Recognition of a helical surface on ycf19 by a minibinder

A surface that mixes hydrocarbon with polar side chains asks a binder to cover the first without stranding the hydrogen-bonding groups of the second. The uncharacterized protein ycf19 from Guillardia theta poses this problem: its helices display leucines and isoleucines among glutamines and serines, with a tryptophan and a phenylalanine at one end of the site. All structures and outcomes here are computed by a structure prediction model, and real binding may differ.

Target sequence: MSNSFTLLFSSFIGFLQIYLILLLIRVSLTWFPNVNWYGQPFYSLSRITDPYLKMFRGIVPPLIGIDISPILGFILLQCIMQIVSNIGLSS

Starting binder, 76 residues: QNHHHEEKEVARATLKGIRAATRIKIAILNVVLSPHRRMAAGGDKRARIAIKIHKLLLRMEQIELAITLRQLRALN

The two are predicted to dock like this:
């Protein structure tokens, strides 16, 4: 494995982990009432996480008026990260 | 060879990063469960579902941590 690929892989995993932390916070906050999404830091969080979460909108019909699509988005990315890390760490 | 040492060092650093991030996610999940339990005790049905979902996510992260710790031990 080349030194450049190894370093890029490690950096990519690090980025994914940070994004997963942000996604988890975003998903968890959607369950609380009265979150001001126009005030900091919630506005910045929504701007960062929305490009990914928008891909999951409307995939699952709401259950009891609850949209579980963000949860599925988080789970998918978590699984992708696990698979990618296992493949890249298997030399 | 130098490639073996570098790959092992990068693998260890990557796994330590995953360990740290997973511990942070576990901490976040534990922190958010308490408000949901309080809301569910007040009769909020949405909060009961939130508890079940966040417990599932917590279990997934705990499994990830266990796998990461096993992988780190394997590199020693």
């Amino acid at each position: 494995m080349s030194n450049s690929f190894t370093l890029l892989f490690s950096s990519f995993i690090g980025f994914l982990q940070i994004y997963l932390i942000l996604l988890l916070i975003r998903v968890s906050l959607t369950w609380f009432p009265n979150v001001n999404w126009y005030g900091q830091p919630f506005y910045s969080l929504s701007r960062i996480t929305d490009p990914y979460l928008k891909m999951f909108r409307g995939i699952v019909p709401p259950l009891i008026g609850i949209d579980i699509s963000p949860i599925l988005g988080f789970i998918l990315l978590q699984c992708i990260m696990q698979i990618v890390s296992n493949i890249g760490l298997s030399s | 060879q130098n490639h073996h040492h570098e790959e092992k060092e990068v693998a260890r650093a990557t796994l330590k990063g995953i360990r740290a991030a997973t511990r942070i996610k576990i901490a976040i999940l534990n922190v958010v469960l308490s408000p949901h339990r309080r809301m569910a005790a007040g009769g909020d049905k949405r909060a009961r579902i939130a508890i079940k979902i966040h417990k599932l996510l917590l279990r997934m992260e705990q499994i990830e941590l266990a796998i990461t710790l096993r992988q780190l031990r394997a590199l020693n």

The binder's first helix runs from target T6, past Q17, I21 and L24, to the aromatic pair W31 and F32. Its second helix returns from target W31 over I71 and I75 to Q78, Q82 and N86. Each round modifies the best design so far and is compared with it. Mutations always refer to the binder.

Round 1. With V10I and P35A in the first helix, the design ranks better. Isoleucine keeps valine's contact with target T6 and also reaches L7, while alanine rests against target F32 as proline did. Wider coverage and the removal of a helix-disrupting proline could each help, and both mutations are carried forward.

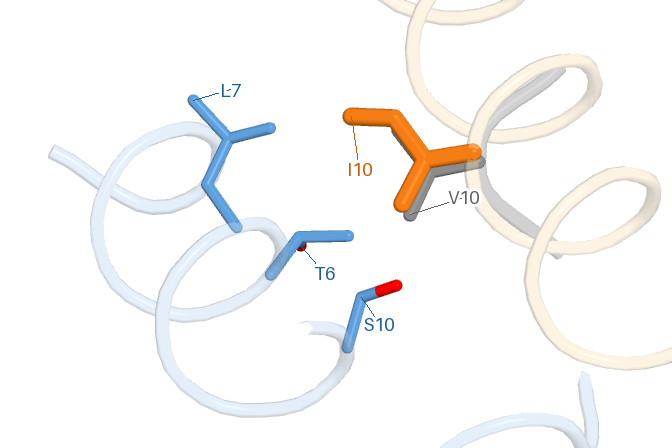
V10I beside target T6, L7 and S10, with the old side chain gray, the new one orange and target residues blue. Here and below, any dashes link polar atoms that lie close in one sampled model; some don't hold up in repeat predictions, and the text doesn't count them.

Round 2. A21V, midway along the first helix, leaves computed binding about the same and is not kept. Valine touches target I21 as well as Q17, but binder I24 loses its own contact with I21, so one nonpolar contact may simply replace another.

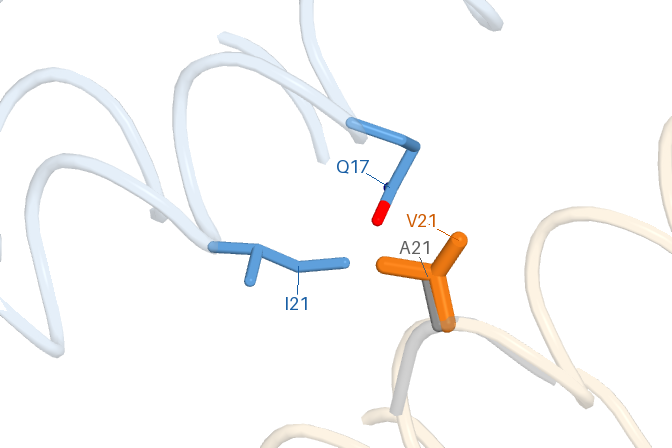
A21V with target Q17 and I21.

Round 3. A21S makes little difference to predicted affinity, so alanine stays. The new hydroxyl forms a hydrogen bond to target Q17, while binder K25 loses its bond to that glutamine. The amide appears to exchange partners without net benefit.

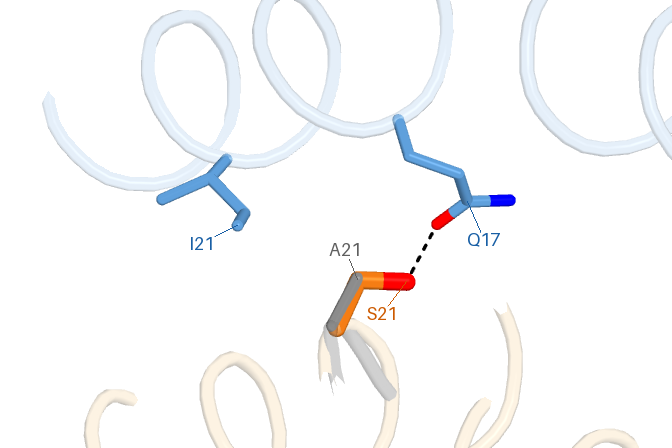
A21S with target Q17 and I21.

Round 4. I53L, M60I and Q71R enter the second helix together, and the modelled interaction gets stronger. Binder position 53 still meets target W31 and I71, and position 60 still meets target I75. Arginine replaces a hydrogen bond to target N86 with bonds to the side chain and backbone of S85. Either nonpolar fit or polar reach could account for the gain, and all three mutations are retained.

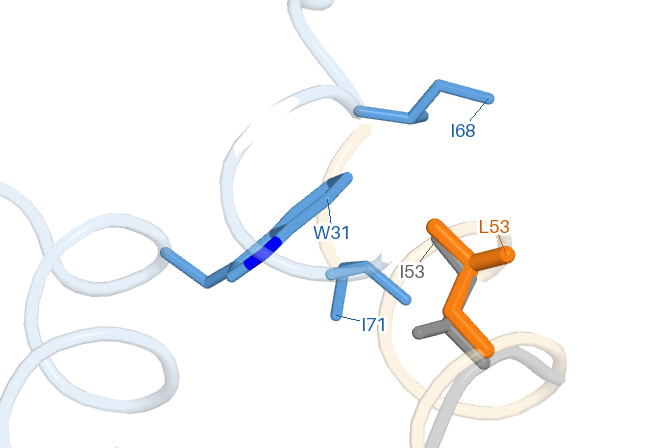
I53L among target W31, I68 and I71.

Round 5. On introducing H36W late in the first helix, computed binding goes down sharply. Tryptophan touches target W31 and F32 just as histidine does, but binder V32 loses F32, and binder R46 and H54 lose their packing against W31. The larger ring probably crowds its neighbours off the aromatic pair. Histidine stays.

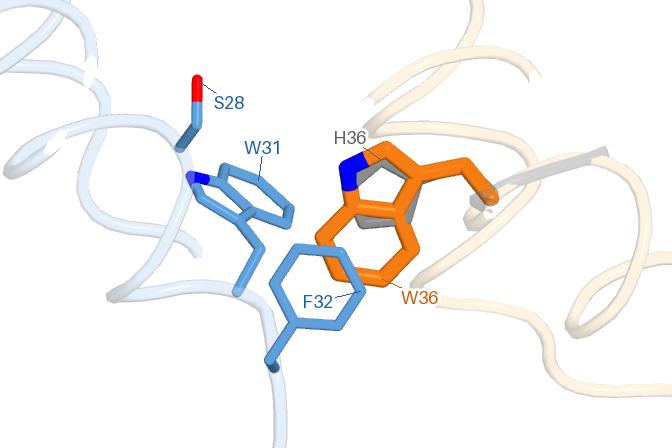
H36W near target S28, W31 and F32.

Round 6. The combination of H36W, L53V and R71I ranks far worse and is discarded. Binder V32 and A35 separate from target F32, and the shorter V53 no longer reaches target W31. Isoleucine cannot keep arginine's hydrogen bonds to target S85 and only grazes N86. Given round 5, tryptophan alone could explain the loss.

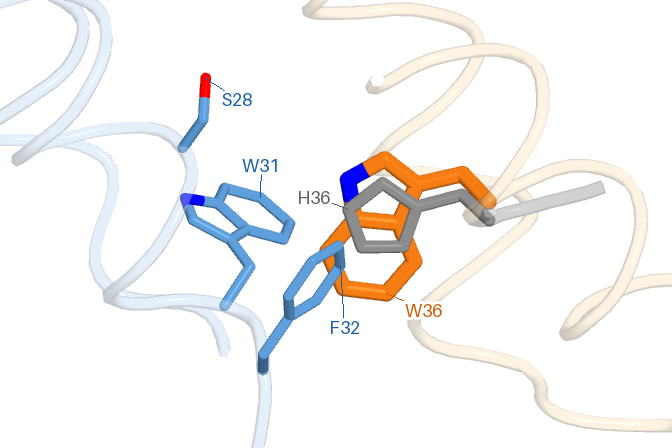
H36W in the triple mutant, with target S28, W31 and F32.

Round 7. With I24Y in the first helix and E61S in the second, predicted affinity is essentially unchanged. Tyrosine takes over the contact with target I21, whereas the short serine gives up glutamate's hydrogen bond to target Q78. A new bond from binder E64 to target Q17 may compensate. Neither mutation is kept.

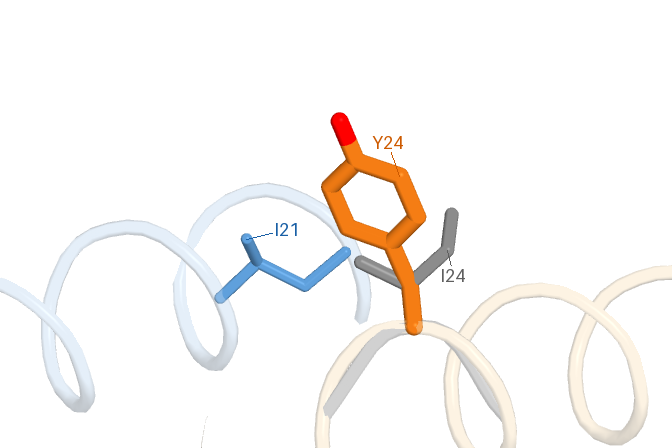
I24Y against target I21.

Round 8. G42K, I60M and R71Q together rank about level with the best design so far, which stands. Binder position 42, at the end of the first helix, has no lasting target contact with either residue. Methionine keeps the contact with target I75, and glutamine bonds to target N86 in place of S85. These reversions hint that I53L matters in round 4, although no variant isolates it.

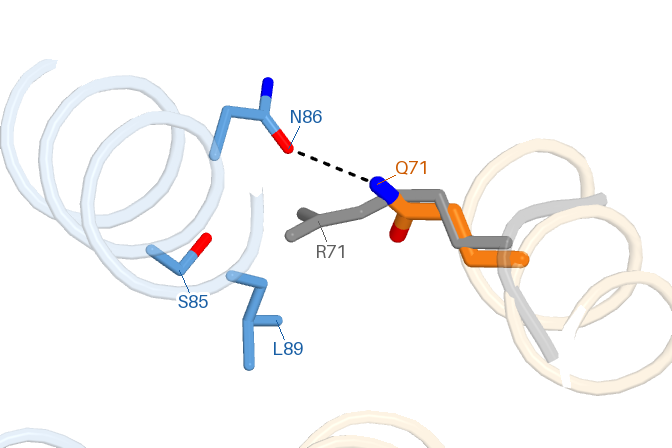
R71Q near target S85, N86 and L89.

Round 9. When G42K is paired with A50G, predicted affinity is probably lower, and the pair is dropped. The lysine again finds no steady partner. In the second helix, glycine removes a methyl group that lies against target W31, and binder R46 also loses that ring. Poorer coverage of the tryptophan or a more flexible helix could be responsible.

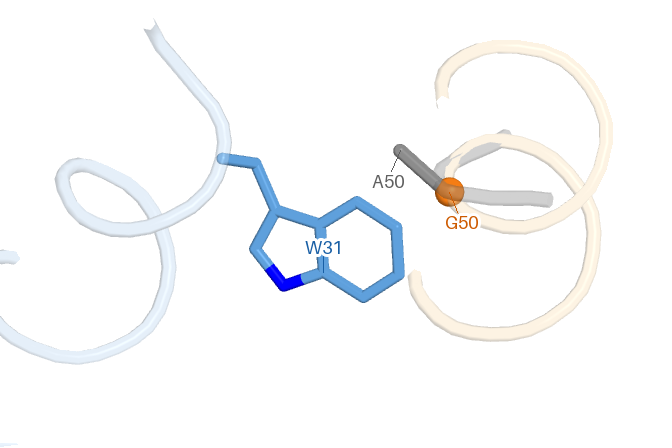
A50G beside target W31.

Round 10. With R46K and I67R, toward opposite ends of the second helix, computed binding goes up slightly. Lysine stays against target W31 but lacks arginine's hydrogen bond to the T30 backbone. Where isoleucine only brushed target Q82, binder R67 now forms a hydrogen bond, as does binder E64. Satisfying this amide may outweigh the lost bond, and both mutations go forward.

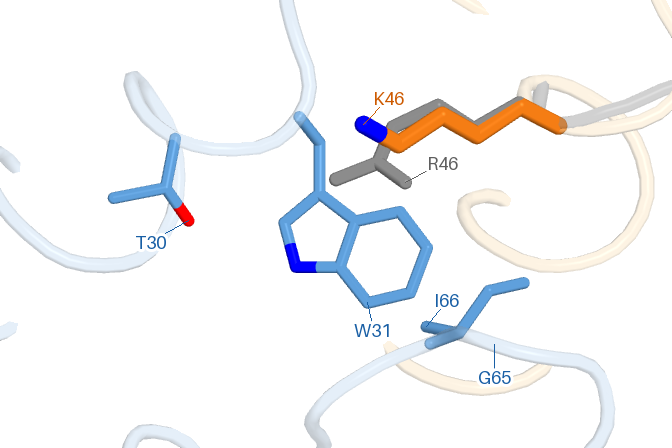
R46K with target T30, W31, G65 and I66.

Round 11. After I24M and L53V, one in each helix, the modelled interaction is about as strong as before. Methionine preserves the contact with target I21, and valine here reaches both target W31 and I71, unlike in round 6. Both positions seem to accept several nonpolar shapes, which weakens the case for I53L. Neither mutation is adopted.

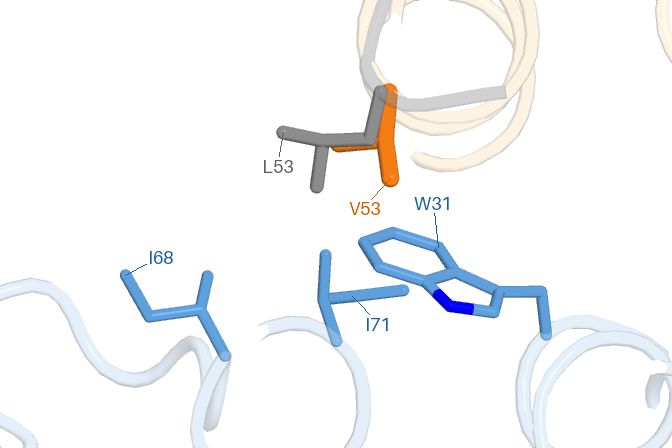
L53V among target W31, I68 and I71.

Round 12. K25L and H36L, both in the first helix, leave the ranking much the same and are set aside. Binder L25 forfeits lysine's hydrogen bonds to target Q17 and Q78, but adds target L20 and F74 to its contacts with I21 and L24. Binder L36 keeps target F32 and loses W31. Extra hydrophobic burial plausibly balances these losses.

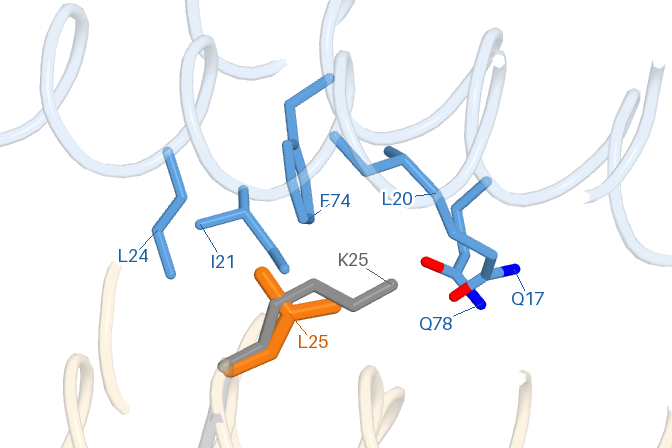
K25L surrounded by target Q17, L20, I21, L24, F74 and Q78.

Round 13. With A21R and H36R in the first helix, predicted affinity is much lower. Binder R21 reaches target I21, while binder I24 loses that residue and binder I18 loses target Q17. Binder R36 still touches target F32, but trades packing against W31 for a hydrogen bond to its backbone. Long, charged side chains may fit poorly at either position, and both are discarded.

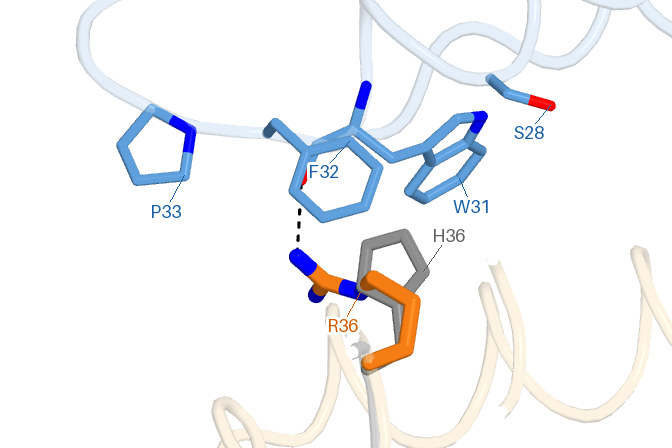
H36R near target S28, W31, F32 and P33.

Round 14. R67Q and R71M, late in the second helix, barely alter computed binding and are not kept. Glutamine maintains the hydrogen bond to target Q82, so that bond needs no charge. Methionine exchanges bonds to target S85 and N86 for packing against L89 and S90, suggesting that this edge accepts either kind of chemistry.

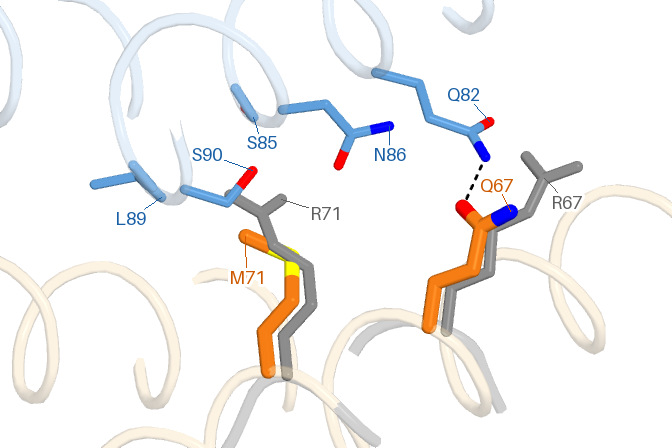
R71M and R67Q with target Q82, S85, N86, L89 and S90.

Round 15. E7N, early in the first helix, makes the modelled interaction slightly stronger and is retained. Glutamate's hydrogen bonds to target S2 and S91 give way to a contact between asparagine and target T6. The contacts alone do not explain the gain, though a neutral amide may cost less to withdraw from water.

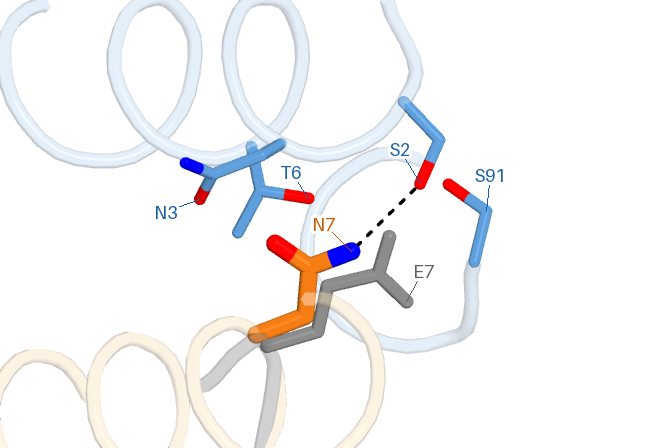
E7N near target S2, N3, T6 and S91.

Round 16. The design carrying I28V and R71Q ranks worse, and neither mutation is kept. In the first helix, valine still touches target L24 but falls short of I25. In the second, glutamine bonds to target N86 but loses S85. Since R71Q is tolerated in round 8, the shortened residue 28 is the likelier cause, although it is never tested alone.

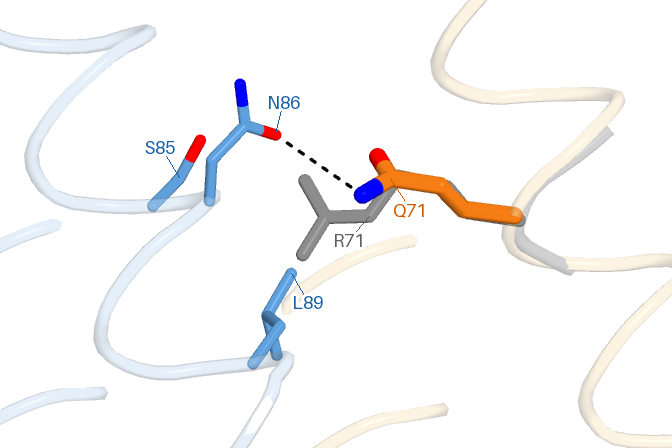
R71Q with target S85, N86 and L89.

The best design overall comes from round 15 and carries E7N, V10I, P35A, R46K, I53L, M60I, I67R and Q71R. It ranks far better than the starting binder, and its interface is predicted with confidence.

Final sequence: QNHHHENKEIARATLKGIRAATRIKIAILNVVLSAHRRMAAGGDKKARIAIKLHKLLLRIEQIELARTLRRLRALN

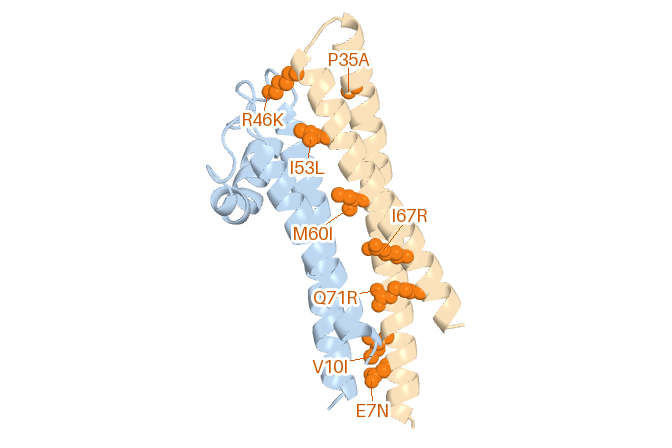
The final complex, with the target pale blue, the binder pale orange and side chains that differ from the start as orange spheres.

The predictions favor a binder that covers the nonpolar centre of this site with aliphatic side chains. Binder I24, I28 and L29 lie over target I21, L24 and I25, while binder L53, L57 and I60 lie over target I71, F74 and I75. Binder V32, A35, H36, K46, A50 and H54 surround target W31 and F32, and this group appears the most sensitive, with position 36 suited to a medium-sized residue such as histidine.

Around this core, the favored design has isoleucine at 10, neutral asparagine at 7, and hydrogen-bonding side chains at 64, 67 and 71 facing target Q82, S85 and N86, although methionine at 71 also appears acceptable. The predictions argue most directly against tryptophan at 36. On the less certain evidence of combined mutations, they also disfavor arginines at 21 and 36, a shorter side chain at 28 and probably glycine at 50. A new contact seems to offer little when it displaces one that a neighbour already makes.